Engineer: The site on this anti-sigma factor is a largely hydrophobic helical surface beside a loop with exposed backbone groups. How does a minibinder cover the first while satisfying the hydrogen bonds of the second?

The target sequence is MKYTSLSPYIILRKMLDKINNASSKGVEFDLTLKDVHDLFNKGNGLCAYSGEEFKNAPDITIERINPLKGYVRGNVCLVRANANCAKAHVDTLMHSDLVDLKTKERILKLSLKMVRQEIKDKAIEEERRIENDATRTSRLAEMTKAMRGLK

The starting binder, of 65 residues, is MSEKQRERFIRNATQFGEWIRRAGIEDPAEFDRELQRFLDLIRNHIPGEPEFVDALERLIREVAQ

The predicted pose of the binder on its target:
């Protein structure tokens, strides 16, 4: 059997579920079995948002990257269900009528800067923890050596 | 059922036919099980269109040869 690691039956079921939801909301759906199969292979069977492996078939979700567009080539990826839920907060911002696109852009730019700084801060904390553990290990080794020298 | 929906199912059935042809299933019983598994998903989605699903089956069998 040479098709793919993601079976056409799973792909079709996912597509049919989204077709029903898309139709009820007036959202375009124009994906084929090949489109979804190619997405899975391009992503090496990993979630597009987190890089994590999918747990099972229910954990695979066809997600619109830009929620203001349809389920079309170039606007979809495959994600884990938990990552889809997390991204829904961004989708809510994009749908909001309270602020214009320029304001949405400013919010997202600041949010990215915040996340980048948090990543740096956590790397610094991990480096400090590793250094502290090495120092503790060295101190304990010297104490043990000194104790062995006693009569 | 809309023309857009019919066209979508025809494209997907064709792609499935190409998939099952490449699979090289020699056992007729296994071939039929795989085919009916695929068609059952469609039957459940459009239960009022049995003649159309029969046409999709004929299409898949033609493509799979």
């Amino acid at each position: 059997m040479k098709y793919t690691s993601l079976s056409p039956y799973i792909i079709l079921r996912k597509m049919l579920d989204k077709i029903n939801n898309a139709s009820s909301k007036g959202v375009e759906f124009d994906l084929t079995l090949k489109d979804v199969h190619d997405l899975f292979n391009k992503g090496n069977g990993l979630c597009a948002y987190s890089g994590e492996e999918f747990k099972n078939a229910p954990d695979i979700t066809i997600e619109r990257i830009n929620p203001l567009k349809g389920y079309v080539r170039g606007n979809v990826c495959l994600v884990r269900a938990n990552a889809n839920c997390a991204k829904a907060h961004v989708d809510t911002l994009m749908h909001s009528d309270l602020v214009d696109l320029k304001t949405k852009e400013r919010i997202l730019k600041l949010s990215l800067k915040m996340v980048r700084q948090e990543i740096k801060d956590k790397a610094i904390e991990e480096e400090r923890r590793i250094e502290n553990d090495a120092t503790r290990t060295s101190r304990l080794a010297e104490m043990t050596k000194a104790m062995r020298g006693l009569k | 059922m809309s023309e857009k929906q019919r066209e979508r199912f025809i494209r997907n059935a064709t792609q499935f036919g190409e998939w099952i042809r490449r699979a090289g299933i020699e056992d007729p019983a296994e071939f039929d099980r795989e085919l009916q598994r695929f068609l059952d998903l469609i039957r459940n989605h459009i239960p009022g269109e049995p003649e159309f699903v029969d046409a999709l089956e004929r299409l898949i069998r033609e493509v799979a040869q």

Analyst: Each round compares a substitution with the reference, the best design so far. All structures and effects come from computer prediction of the complex, not from measurement.

Engineer: Take E34N, in binder helix 2. Glu34 hydrogen-bonds to target Tyr9, including through its backbone.

Analyst: Predicted binding is essentially unchanged, so the start remains the reference. Asn34 keeps those bonds and also rests against Tyr9, which suggests the negative charge is dispensable.

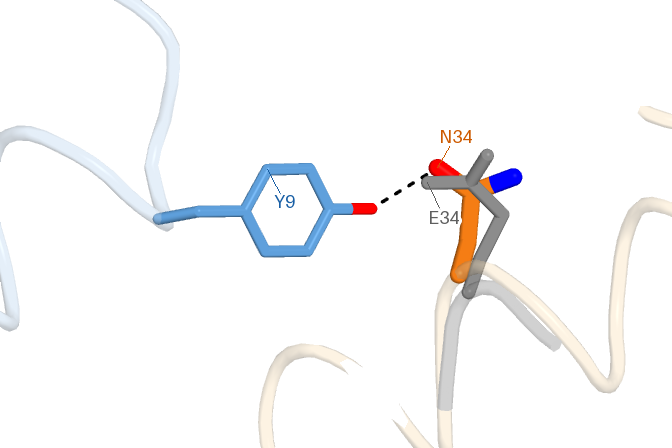
E34N is shown beside target Tyr9, with the old side chain gray, the new one orange and the target blue. Dashes in these pictures mark polar contacts in a single prediction; some don't hold up in repeat predictions, and the text doesn't count them.

Engineer: Binder Arg37 lies against the same tyrosine. What does R37E do?

Analyst: Computed binding goes down sharply, and no reliable bound arrangement emerges. Glutamate may cover the ring less well than arginine's long, flat-tipped side chain.

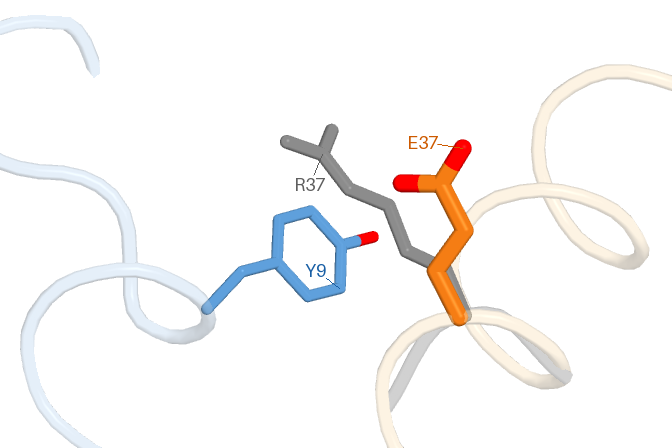
R37E is shown with target Tyr9.

Engineer: In binder helix 1, Phe16 contacts target Pro8 and Tyr9. What about F16I?

Analyst: The predicted effect is strongly negative. The binder's placement becomes uncertain, but plausibly a shorter, beta-branched side chain cannot replace a ring against proline and tyrosine.

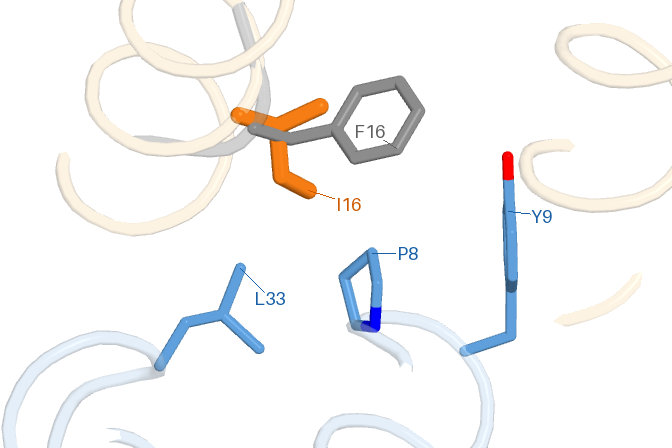
F16I is laid onto the earlier design's pose, with target Pro8, Tyr9 and Leu33.

Engineer: And F16L, at that same contact with Pro8 and Tyr9?

Analyst: It is a poorer predicted binder, again without a trustworthy pose, though the loss is smaller. Both aliphatic replacements fall short, so aromatic shape probably matters beyond hydrophobicity. Phe16 stays.

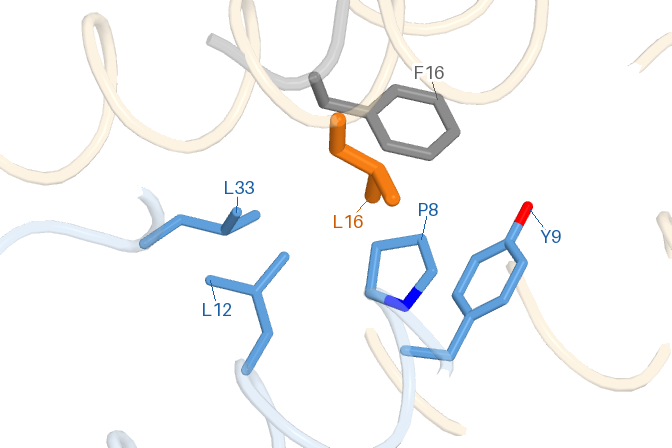
F16L is shown among target Pro8, Tyr9, Leu12 and Leu33.

Engineer: Leu35, in binder helix 2, makes no consistent contact with the target. How does L35I fare?

Analyst: Predicted binding is improved, and this becomes the reference. Ile35 has no regular partner on the target either, so contacts do not explain the gain. Packing within the binder may contribute.

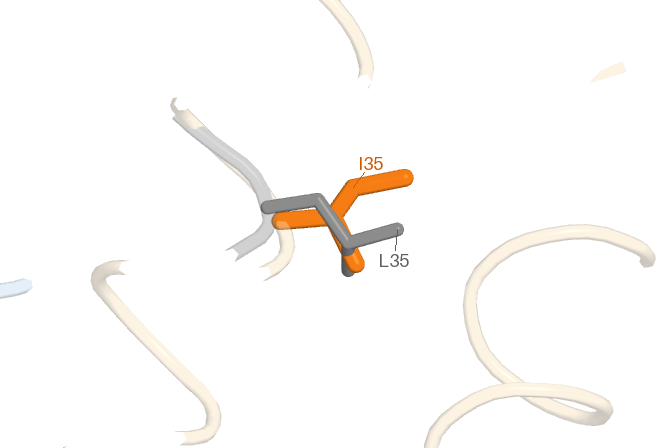
L35I is shown with no target residue close enough to draw.

Engineer: What if E34F replaces the binder glutamate that hydrogen-bonds to target Tyr9?

Analyst: Predicted binding is greatly reduced, with no dependable docking. A bulky hydrophobic ring may disturb the close approach of Tyr9 to the binder backbone.

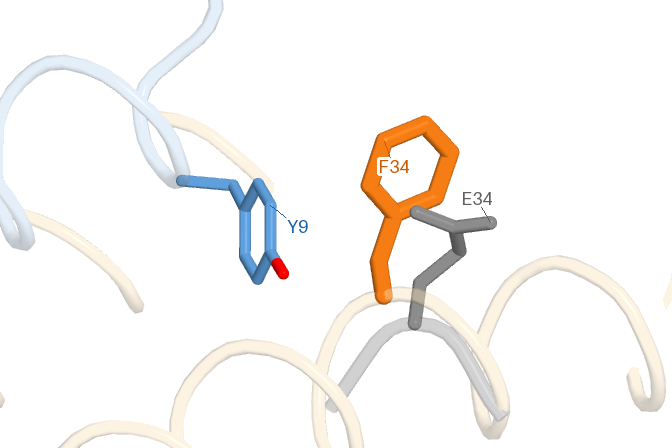
E34F is shown next to target Tyr9.

Engineer: Arg22, in binder helix 1, has no lasting target contact. What follows from R22A?

Analyst: Computed binding goes up, and Ala22 joins Ile35 in the reference. It forms no steady contact that would account for this. Alanine favors helices and might stabilize this one, but that is an inference.

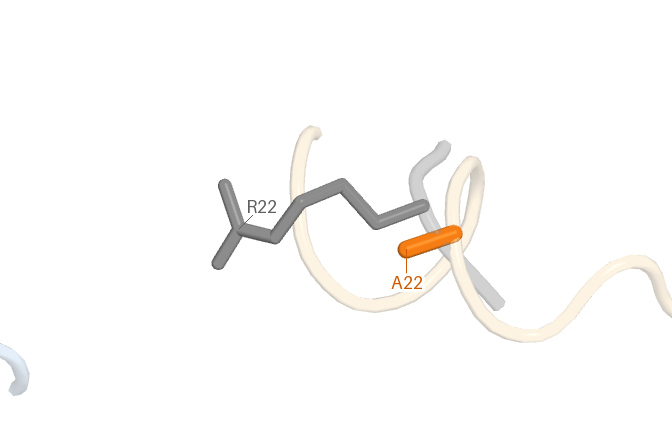
R22A is shown with no target residue in drawing range.

Engineer: How does R37E behave on this reference, replacing the binder arginine that leans on target Tyr9?

Analyst: The predicted effect is negative, though less severe than before. Here Glu37 still touches Tyr9, so contact alone seems insufficient. Arginine may offer a cation–pi attraction, while glutamate could be repelled by target Arg13, a helical turn from the tyrosine.

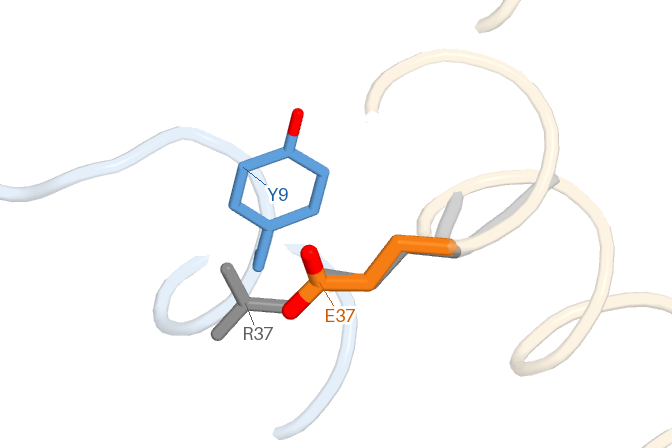
R37E is shown alongside target Tyr9.

Engineer: And E34V, where the binder's glutamate has those hydrogen bonds to target Tyr9?

Analyst: That variant is far less likely to bind, by the model. Its bound position is unresolved. With asparagine tolerated and phenylalanine disfavored, hydrophobic bulk, here branching right beside the backbone, looks like the problem.

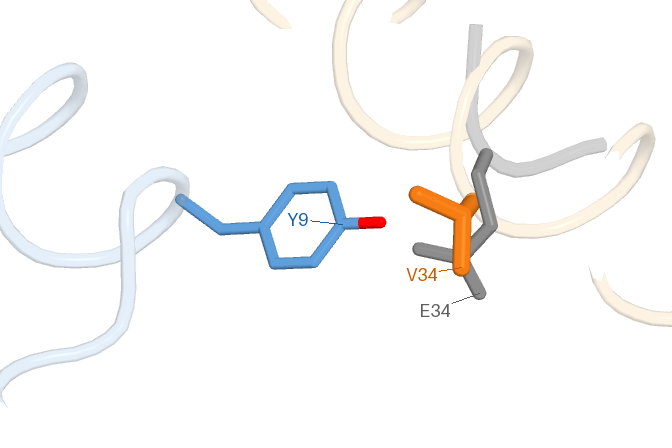
E34V is shown near target Tyr9.

Engineer: Binder Phe38 sits against target Tyr9, Leu12 and Leu33. What happens with F38V?

Analyst: Computed binding goes down steeply. Val38 reaches only Leu12. Binder Phe16 loses its packing against Tyr9, Glu34 its backbone bond to that residue, and Gln15 its packing against target Lys34. New contacts from binder Trp19 to target Ile11 and binder Leu41 to target Arg13 do not compensate. Removing the ring probably leaves a gap that shifts the interface.

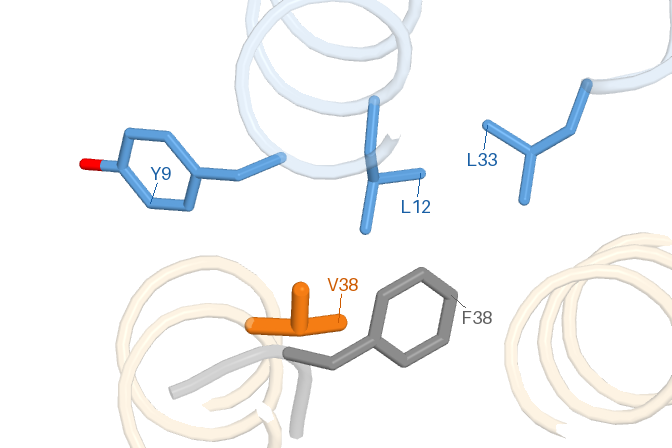
F38V is shown with target Tyr9, Leu12 and Leu33.

Engineer: In binder helix 1, Arg8 touches target Phe29 and hydrogen-bonds to its backbone. What does R8W give?

Analyst: A better predicted binder, which becomes the reference. Trp8 spreads across target Met15, Leu16, Ile19 and Phe29, and bonds to the backbone of Leu31 instead. Indole seems to suit this junction of helix and loop, since it covers hydrophobic surface while still donating a hydrogen bond.

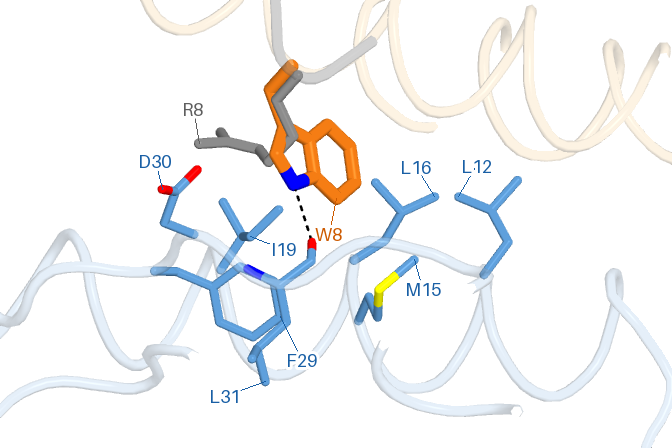
R8W is shown with target residues including Met15, Leu16, Ile19, Phe29 and Leu31.

Engineer: Binder Arg11 forms a salt bridge with target Asp30. What is the effect of R11E?

Analyst: Predicted binding is about the same, and the reference keeps Arg11. The bridge disappears, and Glu11 only grazes target Thr32. The ion pair may be exposed to water and so contribute little.

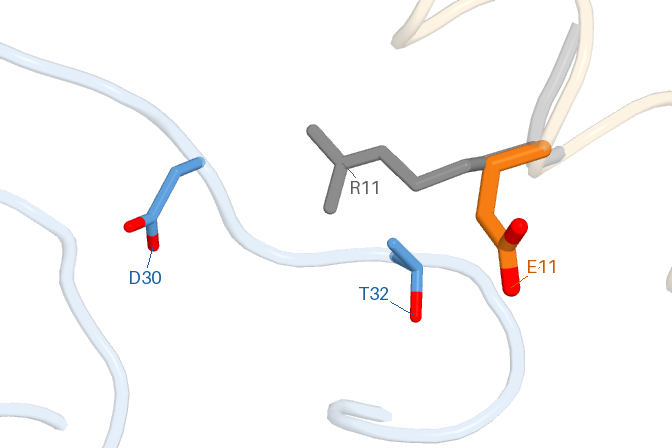
R11E is shown with target Asp30 and Thr32.

Engineer: Binder Asn12 contacts target Thr32 and Leu33, and hydrogen-bonds to the Leu33 backbone. How about N12E?

Analyst: Predicted binding is reduced. Glu12 retains the hydrogen bond and the Thr32 contact but no longer packs against Leu33, while binder Trp8 picks up target Leu12. A longer, charged side chain probably fits less snugly and costs more to withdraw from water.

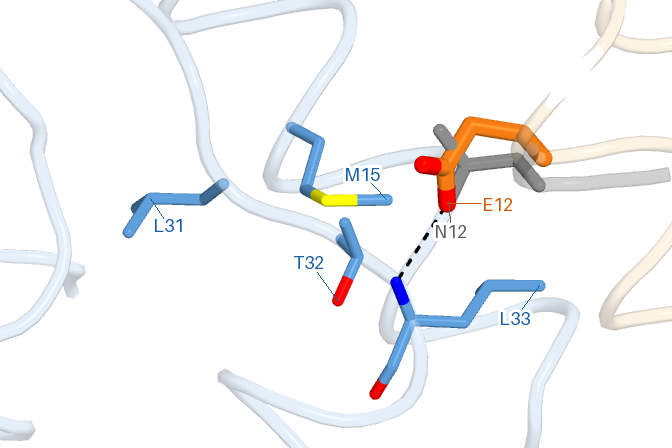
N12E is shown among target Met15, Leu31, Thr32 and Leu33.

Engineer: Binder Trp19 rests on target Tyr3 and Pro8. Where does W19F leave things?

Analyst: Computed binding holds roughly level, so Trp19 stays. Phe19 keeps Pro8 and trades Tyr3 for target Leu33 and His37. Binder Phe16 and Glu34 lose their interactions with target Tyr9, while binder Trp8 and Leu41 gain target Leu12 and Arg13, respectively. These changes may offset one another.

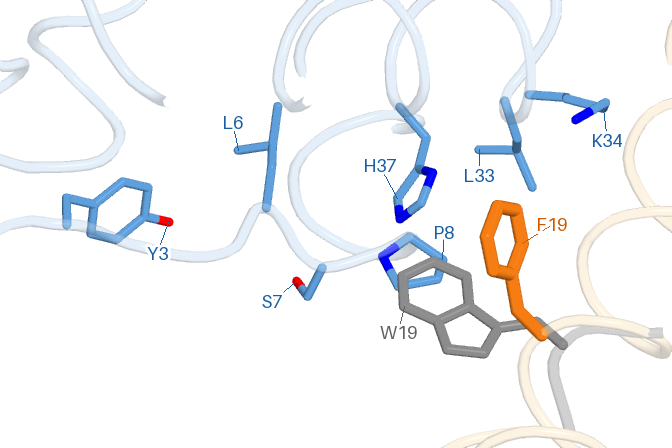
W19F is shown with target residues including Tyr3, Pro8, Leu33 and His37.

Engineer: Consider E34G, again at the binder glutamate hydrogen-bonded to target Tyr9.

Analyst: Predicted binding is effectively unchanged, and the reference stands. Gly34 keeps just the backbone bond to Tyr9. That bond may be what matters here, with glutamate, asparagine and glycine allowing it and valine and phenylalanine interfering.

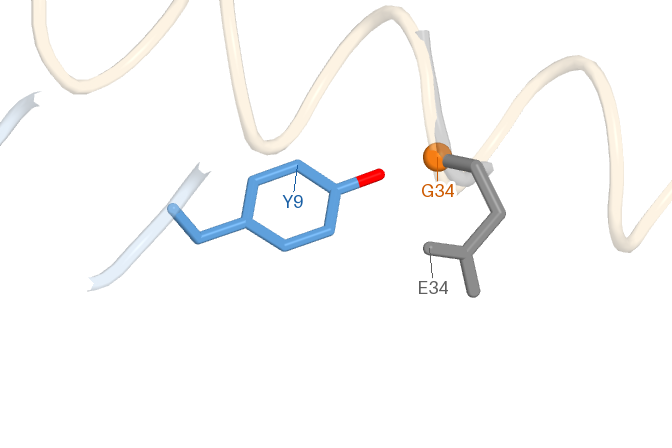
E34G is shown beside target Tyr9.

Engineer: What about F38W, at the binder ring that contacts target Tyr9, Leu12 and Leu33?

Analyst: The predicted effect is about neutral, so Phe38 is retained. Trp38 keeps those partners, and also touches target Pro8 and hydrogen-bonds to its backbone, while binder Asn12 loses its packing against Leu33. Either aromatic appears to fill a space that valine cannot.

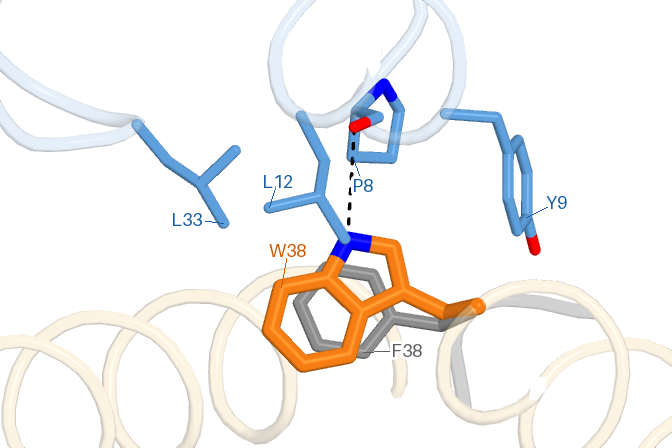
F38W is shown with target Pro8, Tyr9, Leu12 and Leu33.

Engineer: Which design ranks highest overall?

Analyst: The one carrying R8W, R22A and L35I. It is a far better predicted binder than the start, with a confidently modelled interface.

Its sequence is MSEKQREWFIRNATQFGEWIRAAGIEDPAEFDREIQRFLDLIRNHIPGEPEFVDALERLIREVAQ

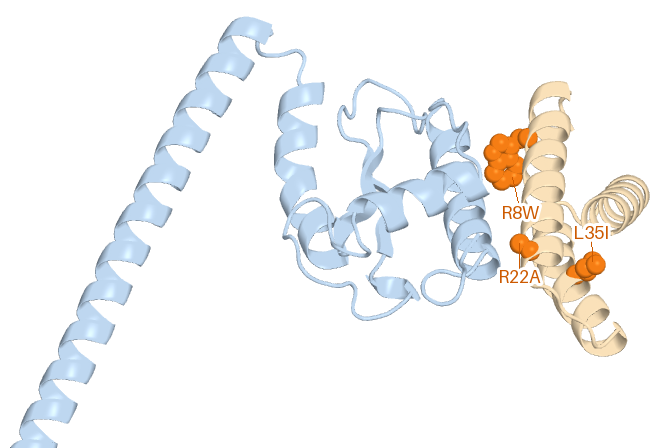
The whole complex is shown with the target pale blue, the binder pale orange and the side chains from R8W, R22A and L35I as orange spheres.

Engineer: So what does this target want from a binder?

Analyst: The predictions favor aromatic rings over its hydrophobic surface: tryptophan at binder position 8 between the target's helix and loop, phenylalanine at 16 against target Pro8 and Tyr9, and phenylalanine or tryptophan at 38. Either ring also serves at 19. Binder Phe9, Leu41, Ile42 and His45 extend the cover over target Leu12 and Leu16, though no round tests them.

Along the target loop, they favor asparagine over glutamate at binder position 12, with the untested Gln15 also bonding to the loop's backbone. The salt bridge from binder Arg11 appears optional. Around target Tyr9, they favor arginine at binder position 37 and glutamate, asparagine or glycine at 34. Away from the interface, binder Ala22 and Ile35 are preferred.

For predicted binding, the things to avoid are aliphatic replacements for the rings at 16 and 38, glutamate at 12 or 37, and bulky or branched hydrophobic side chains at 34.